# Designing a nanobody against a UPF0033 domain protein

The target was a UPF0033 domain-containing protein, represented by a sequence that may be just one domain of it. Its binding site was a largely helical surface bordered by loops.

Target sequence: MTDAPATDRTLDCKGLLCPMPIVKLSKMIKEMASGEVVVLEATDPGAVPDVIAWSKNTGHPLIAQDQEGKVMRFWIRKA

Starting nanobody: EVQLAESGGGLVEPGGSLRLSCAASGRGLSIYYMGWGRQAPGKQRELVATIHDGGNTLYVDSVKGRFTISRDNAKNTVYLQMNSLKPEDTAVYYCNALYISEDYDYDFSWGQGTQVTVSS

Predicted structure:
């Protein structure tokens, strides 16, 4: 990925167990304006399927993701 | 809205066992995670164990090997088997659930709690 999406909010969920990254993301997204982007950072591997399912169920697109070491990052845009 | 009803708390001697139960009820439930947290006097509530609807489990380090979480998806019920209990396990234990409403929102709910006391 040569271009990271513009980011308006950061949500630090490193060290948190599932389902806490999704709980925090769900609260954060309600505070965001349409079109804003949040990057969620997590270390629990269970966050990968959880964020994918969350994006599909809520309709807020997961527009990018990467992983550096144990830290996974997910960019979600509020629809 | 999900309602969570805990049971199984009580007074037990160190080294003893207790089994907590929590039933979830409500209209149109799709419960993604169920789990347990606890709050000791003067401390913040902490997660203890969680279980995915596919059966995958997670535990905090302080309870690994001693506590076992399980769920019965047909009954929307989660259990916590607590073995080798220590005085430091004394807390109010709260059931929790992450569920998907009919509006495709995610909500997270806590029960009212059940007291577990480990003392001579």
């Amino acid at each position: 990925m040569t271009d990271a999406p513009a980011t308006d909010r950061t949500l630090d969920c490193k060290g948190l167990l599932c389902p806490m990254p999704i709980v925090k993301l769900s609260k954060m997204i309600k505070e965001m304006a349409s079109g804003e982007v949040v990057v969620l950072e997590a270390t629990d591997p269970g966050a990968v399927p959880d964020v994918i399912a969350w994006s599909k169920n809520t309709g807020h697109p997961l527009i990018a993701q990467d992983q550096e070491g144990k830290v996974m990052r997910f960019w979600i845009r509020k629809a | 809205e999900v309602q969570l009803a805990e049971s199984g708390g009580g007074l037990v001697e160190p080294g003893g066992s207790l089994r907590l139960s929590c039933a979830a009820s409500g209209r149109g439930l799709s419960i993604y995670y169920m789990g347990w947290g606890r709050q000791a006097p003067g401390k913040q509530r902490e997660l203890v164990a969680t279980i995915h609807d596919g059966g995958n489990t997670l535990y905090v380090d302080s309870v690994k090997g001693r506590f076992t979480i399980s769920r019965d998806n047909a009954k929307n019920t989660v259990y916590l088997q607590m073995n080798s209990l220590k005085p430091e396990d004394t807390a109010v234990y709260y059931c929790n659930a992450l569920y998907i409403s009919e509006d495709y929102d995610y909500d997270f709910s806590w029960g009212q709690g059940t007291q577990v006391t480990v003392s001579s």

Residues were numbered sequentially along each chain, not by an antibody convention. All structures and outcomes came from computational prediction, and real binding may differ.

On the target, one helix presented Met20, Ile22, Val23 and Lys30, with loop residues Leu17, Cys18 and Pro19 just before it. A second helical stretch supplied Asp50, Trp54, Asn57 and Thr58, with Asp44 in the preceding loop. The nanobody met this surface with its three binding loops, CDR1 to CDR3, and framework residue Leu47. Each candidate was made from, and compared with, the best design so far, called the template.

## Candidate 1

The nanobody's tyrosine 32 was swapped to arginine, tyrosine 33 to asparagine and tyrosine 106 to arginine. In CDR1, both tyrosines had hydrogen-bonded to the target's Asp50, and Tyr33 had also covered Cys18 and Pro19. In CDR3, Tyr106 had rested against the target's Ile22, Trp54, Asn57 and Thr58, hydrogen-bonding to Asn57.

The swaps were predicted to weaken binding greatly, and no reliable complex emerged. Losing three aromatic rings probably removed too much contact surface, though no single swap could be blamed.

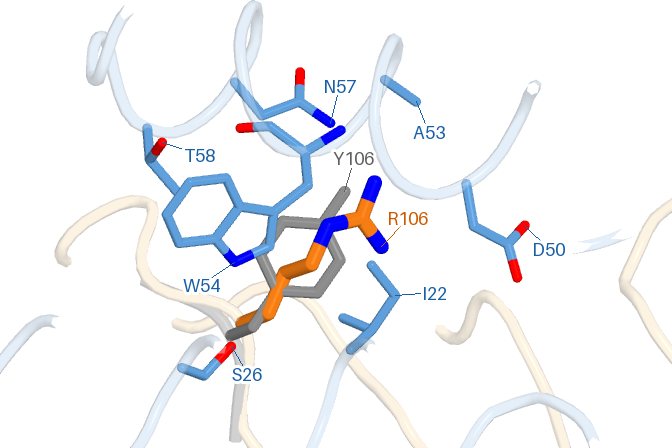
Tyrosine 106 to arginine, overlaid on the earlier pose near Ile22, Trp54 and Asn57, with the old side chain gray, the new one orange and target residues blue. In every panel, a dashed line is a polar contact in that particular model; the text counts only contacts that most of the models share.

## Candidate 2

Tyrosine 106, whose ring had lain against the target's Ile22 and Trp54, was swapped to leucine.

The predicted effect was strongly negative, leaving the nanobody's placement uncertain. Leucine is hydrophobic but smaller and branched, which suggested that this patch needed a broad, flat ring.

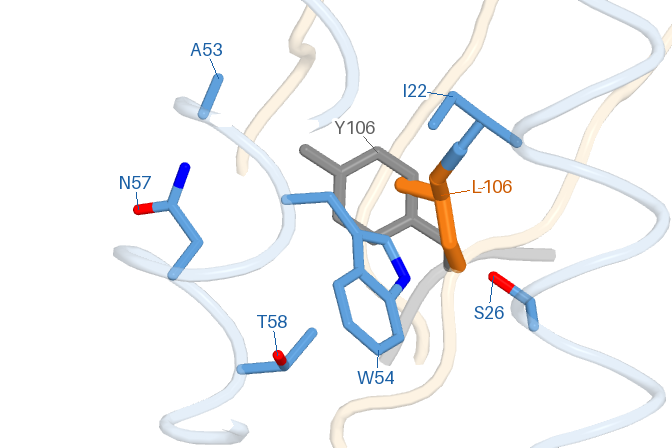
Tyrosine 106 to leucine, near the target's Ile22, Trp54 and Asn57.

## Candidate 3

Tyrosine 32 was changed to tryptophan, tyrosine 33 to arginine and leucine 58 to isoleucine. The tyrosines had bonded to the target's Asp50, while Leu58 in CDR2 had grazed Leu17, Cys18 and Asp44.

This combination was expected to reduce affinity sharply and gave no dependable binding arrangement. Tryptophan and arginine can both donate hydrogen bonds, but perhaps not with the geometry the tyrosines had offered.

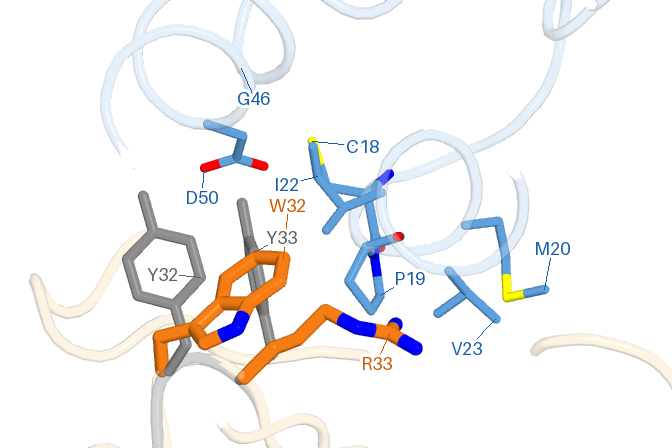
Tyrosine 32 to tryptophan and tyrosine 33 to arginine, overlaid on the earlier pose near the target's Cys18, Pro19 and Asp50.

## Candidate 4

The swaps were leucine 58 to tryptophan, leucine 98 to tyrosine and tyrosine 106 to isoleucine. Leu58 had sat at the edge of the site, while Leu98 and Tyr106 in CDR3 had both pressed against the target's Ile22.

Binding was predicted to weaken severely, and the complex could not be modelled with confidence. Losing the ring at 106 may have been enough, although the bulkier residues at 58 and 98 could also have crowded the interface.

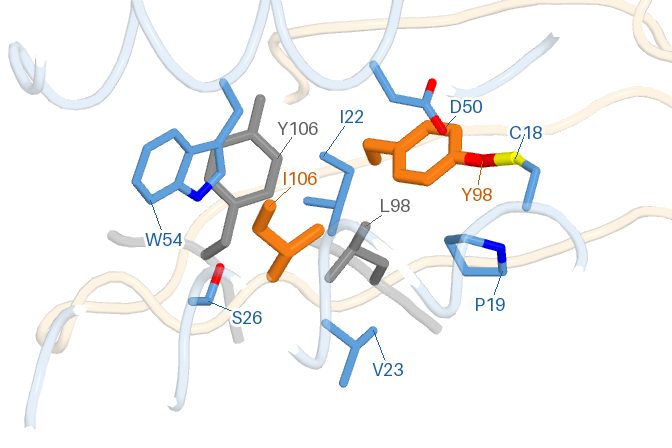
Tyrosine 106 to isoleucine and leucine 98 to tyrosine, near the target's Ile22, Val23 and Trp54.

## Candidate 5

Tyrosine 33 was swapped to methionine, leucine 98 to methionine and tyrosine 106 to phenylalanine. Tyr33 had contacted the target's Cys18, Pro19 and Asp50, Leu98 had met Ile22, and Tyr106 had bridged Ile22 and Trp54 while bonding to Asn57.

The predicted effect was heavily negative, with no trustworthy pose. Phenylalanine kept the ring at 106, so suspicion fell more on the flexible methionines, especially at 33, where both a ring and a hydroxyl were removed.

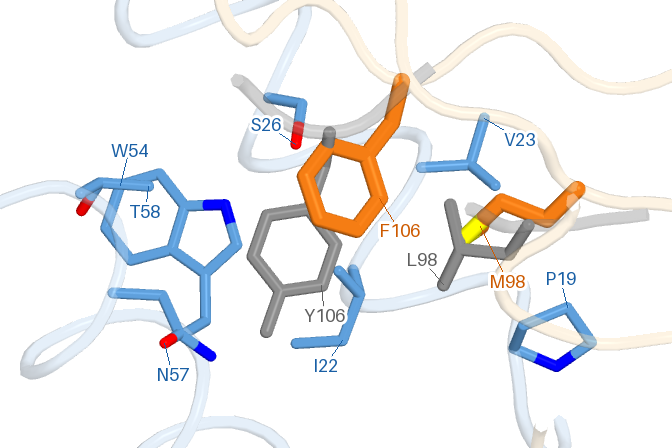
Tyrosine 106 to phenylalanine and leucine 98 to methionine, near the target's Ile22, Val23 and Trp54.

## Candidate 6

In CDR3, phenylalanine 108 was swapped to asparagine. Its ring had covered the target's Met20 and Val23.

This one swap was expected to reduce affinity greatly, and the nanobody found no convincing position. A small polar amide was probably a poor partner for these nonpolar side chains.

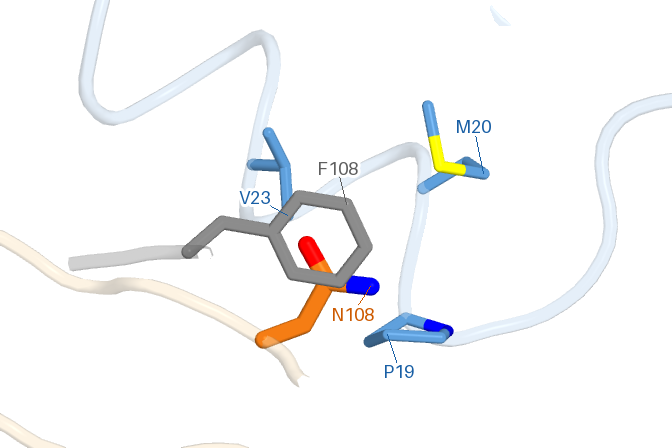
Phenylalanine 108 to asparagine, beside the target's Pro19, Met20 and Val23.

## Candidate 7

Tyrosine 33 was changed to glycine, tyrosine 104 to leucine and phenylalanine 108 to methionine. Tyr33 had spanned the target's Cys18, Pro19 and Asp50, Tyr104 in CDR3 had brushed Asn57 and Thr58, and Phe108 had met Met20 and Val23.

The changes were predicted to weaken binding drastically, again without a reliable complex. Glycine removed the entire side chain at 33, a plausible cause, so whether methionine could serve at 108 remained open.

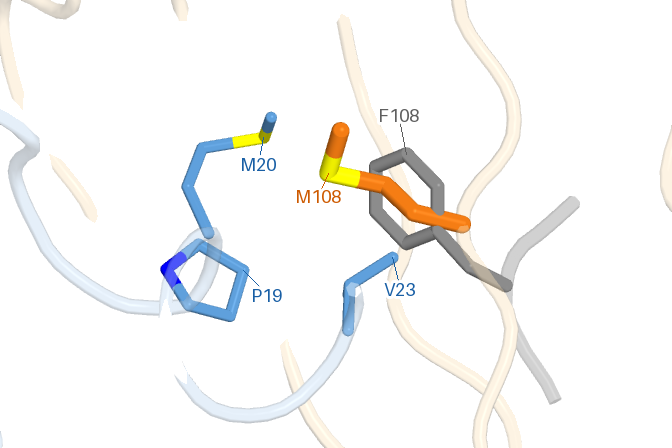
Phenylalanine 108 to methionine, beside the target's Pro19, Met20 and Val23.

## Candidate 8

Tyrosine 106 was swapped to lysine. The tyrosine had occupied the surface formed by the target's Ile22, Trp54, Asn57 and Thr58.

The predicted effect was strongly negative, and the binding mode became uncertain. Lysine likely lacked the ring's breadth and brought a charge to a largely uncharged patch.

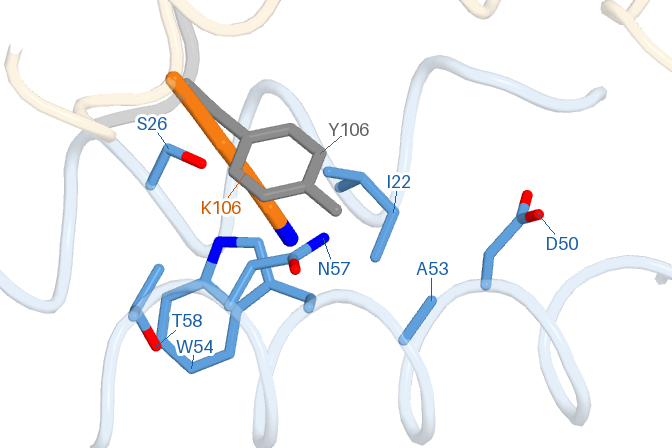
Tyrosine 106 to lysine, overlaid on the earlier pose near the target's Ile22, Trp54 and Asn57.

## Candidate 9

The swaps were threonine 57 to proline, tyrosine 104 to arginine and tyrosine 106 to phenylalanine. Thr57 in CDR2 had made no lasting contact, Tyr104 had skimmed the target's Asn57 and Thr58, and Tyr106 had held its patch beside Ile22 and Trp54.

Together they were predicted to strengthen binding, and this candidate became the template. Arg104 lay against the target's Asn57 and hydrogen-bonded to its backbone. Phe106 kept the tyrosine's packing without its hydrogen bond, suggesting that the ring mattered more than the hydroxyl. Pro57 stayed clear of the target.

Elsewhere, the nanobody's Tyr32 gained contact with Ile22 and its Leu98 with Val23, while Leu47 left Met20. The gain could not be assigned to any one swap.

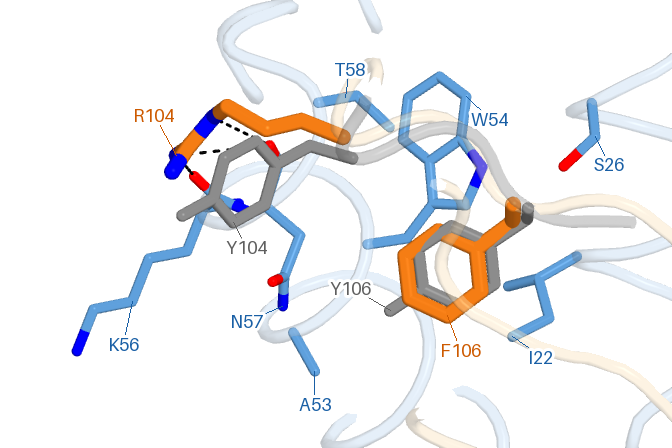
Tyrosine 106 to phenylalanine and tyrosine 104 to arginine, near the target's Ile22, Trp54, Asn57 and Thr58.

## Candidate 10

Tyrosine 33 was swapped to arginine, leucine 58 to phenylalanine and tyrosine 59 to histidine. Tyr33 had covered the target's Cys18 and Pro19 and bonded to Asp50. In CDR2, Leu58 had rested on Cys18, and Tyr59 had grazed Leu17.

Affinity was expected to fall steeply, and the nanobody shifted on the target. Arg33 formed a salt bridge with Asp50 but no longer met Cys18. Phe58 lay against Pro45, Gly46 and Pro49, and His59 had no stable partner.

The nanobody's His52 gained a hydrogen bond to Asp50, but its Tyr32 lost both that bond and Ile22, and its Thr50 left Pro19. The new contacts apparently did not repay the disruption.

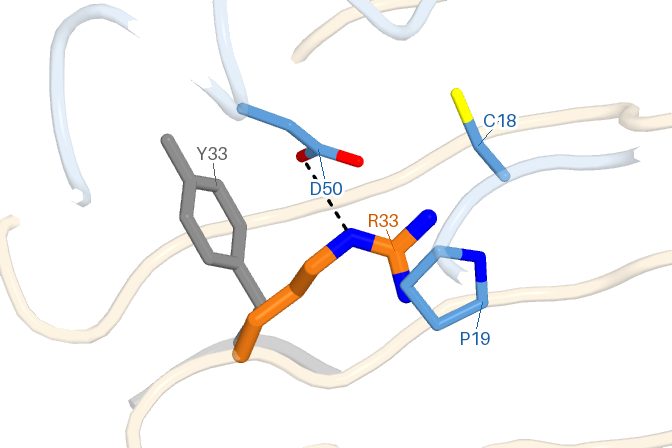
Tyrosine 33 to arginine, with the old binder overlaid on the new pose near the target's Cys18, Pro19 and Asp50.

## Candidate 11

Aspartate 107 in CDR3, which had formed a salt bridge with the target's Lys30, was swapped to histidine.

The predicted effect was about neutral, so the template stayed. His107 made no persistent contact, and the nanobody's Arg104 lost its hold on Asn57. These interactions seemed to contribute little, perhaps because water competes well for polar groups at an interface's edge.

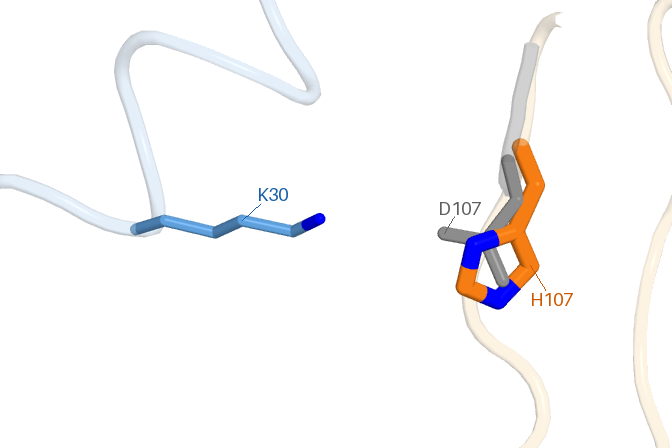
Aspartate 107 to histidine, near the target's Lys30.

## Candidate 12

Aspartate 103, a CDR3 residue with no regular partner on the target, was swapped to tyrosine.

Affinity was expected to remain much the same, and the swap was not kept. Tyr103 did not engage the target either, which probably explained the result. The loss of packing between the nanobody's Leu58 and Cys18, and between its Arg104 and Asn57, had little apparent cost.

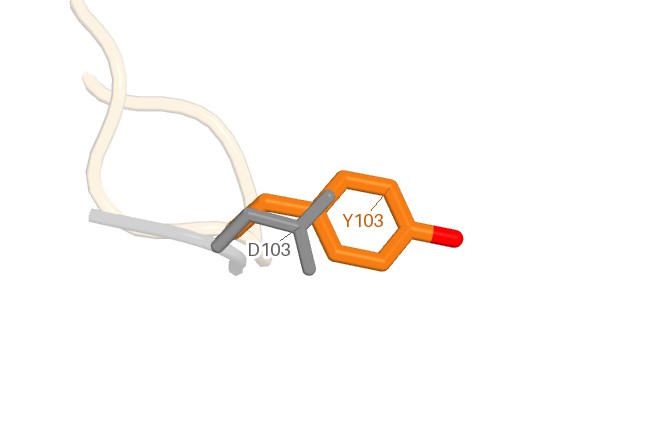
Aspartate 103 to tyrosine, with no target residue close enough to be drawn.

## Candidate 13

Histidine 52 was changed to tyrosine, leucine 98 to tyrosine and phenylalanine 106 to asparagine. His52 in CDR2 had lightly touched the target's Asp50, Leu98 had nestled among Pro19, Ile22 and Val23, and Phe106 had covered the patch beside Trp54.

The set was predicted to weaken binding greatly, with no credible complex. This fitted the earlier evidence that position 106 needed a ring, though the two new tyrosines may have contributed.

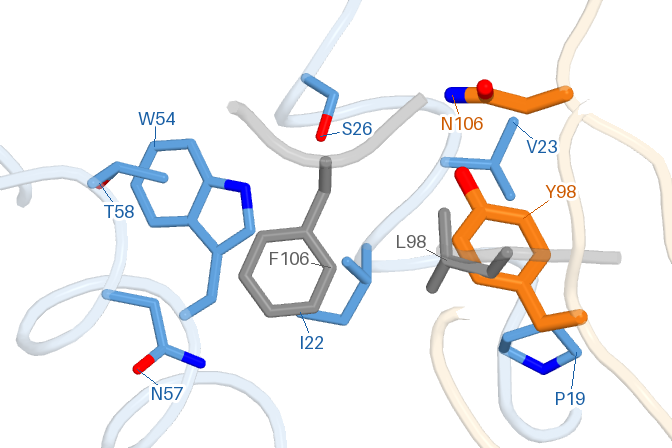
Leucine 98 to tyrosine and phenylalanine 106 to asparagine, near the target's Pro19, Ile22, Val23 and Trp54.

## Candidate 14

Three swaps fell in CDR2: histidine 52 to asparagine, glycine 55 to leucine and asparagine 56 to threonine. Only His52 had reached the target, faintly, at Asp50.

The predicted effect was positive, and all three entered the template. None of the new side chains made lasting contact. However, the nanobody's Leu47 regained Met20 and its Thr50 hydrogen-bonded to the backbone of Cys18, while Arg104 let go of Asn57. The swaps may have helped CDR2 settle, but their own contacts did not explain the gain.

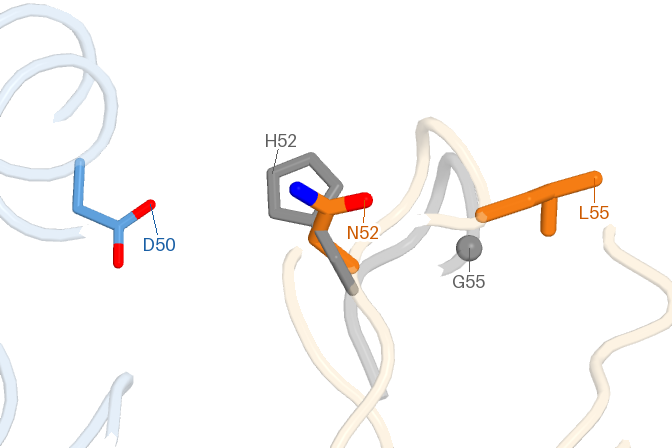
Histidine 52 to asparagine and glycine 55 to leucine, with the target's Asp50.

## Candidate 15

Leucine 58, which had leaned on the target's Cys18, was swapped to arginine.

The swap was expected to enhance affinity and was carried into the template. Arg58 lay against the target's Leu17 and Asp44 and formed a salt bridge with Asp44. As the only change, it could take the credit, probably because its long side chain offered both nonpolar contact and a complementary charge.

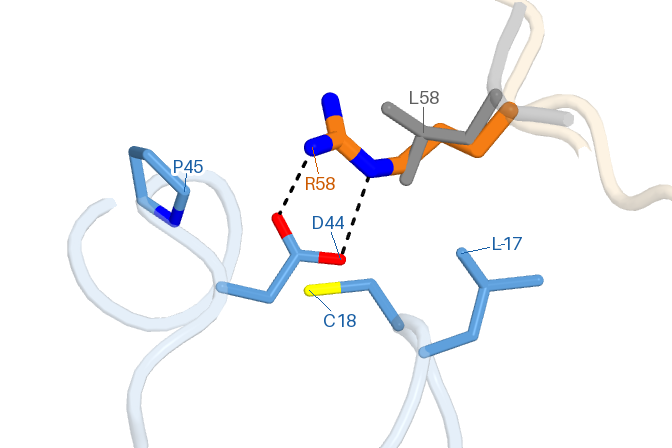
Leucine 58 to arginine, near the target's Leu17, Cys18 and Asp44.

## Candidate 16

Aspartate 103 was swapped to tyrosine in the updated template, where the aspartate still had no consistent contact.

Binding was predicted to be essentially unchanged, and the template was retained. Tyr103 again found no partner, suggesting that this position lay outside the interface.

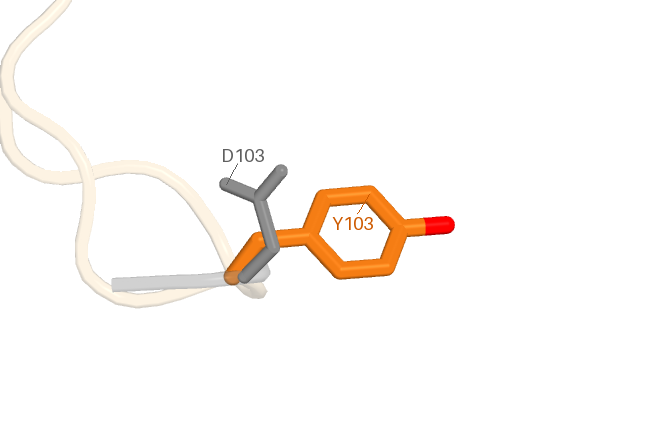
Aspartate 103 to tyrosine, with no target residue within drawing range.

## The resulting design

Candidate 15 was the best overall, with a confidently modelled interface and far stronger predicted binding than the starting nanobody. It carried Asn52, Leu55, Thr56, Pro57, Arg58, Arg104 and Phe106. In its model, Arg104 once more hydrogen-bonded to the backbone of the target's Asn57.

Final sequence: EVQLAESGGGLVEPGGSLRLSCAASGRGLSIYYMGWGRQAPGKQRELVATINDGLTPRYVDSVKGRFTISRDNAKNTVYLQMNSLKPEDTAVYYCNALYISEDRDFDFSWGQGTQVTVSS

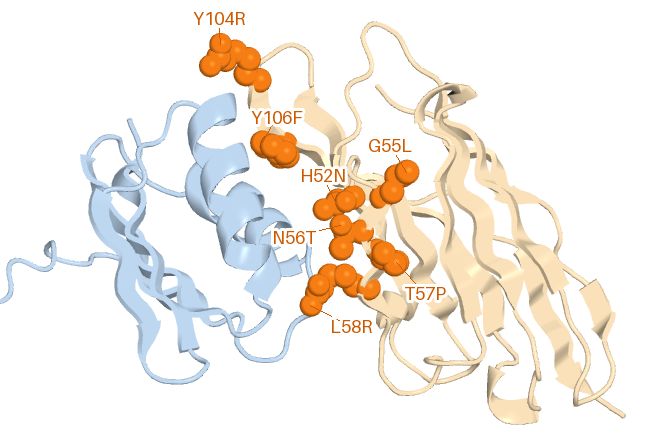
The whole final complex, with the target pale blue, the nanobody pale orange and the side chains that differ from the start as orange spheres.

## What the target wanted from a binder

The predictions favored an aromatic and hydrophobic core. Binder position 106 needed a flat ring, phenylalanine or tyrosine, against the target's Ile22 and Trp54, and position 108 favored phenylalanine over Met20 and Val23. Tyrosines 32 and 33 at the target's Asp50, and Leu98 among Pro19, Ile22 and Val23, seemed best preserved, although none was swapped alone.

Around this core, the predictions favored arginine at 58, paired with the target's Asp44, supported by Thr50 at the Cys18 backbone and Leu47 against Leu17 and Met20. Positions 103 and 107 tolerated the swaps tried, without benefit. The changes to avoid were nonaromatic side chains at 106, a small polar one at 108, and giving up a core ring for a possible salt bridge.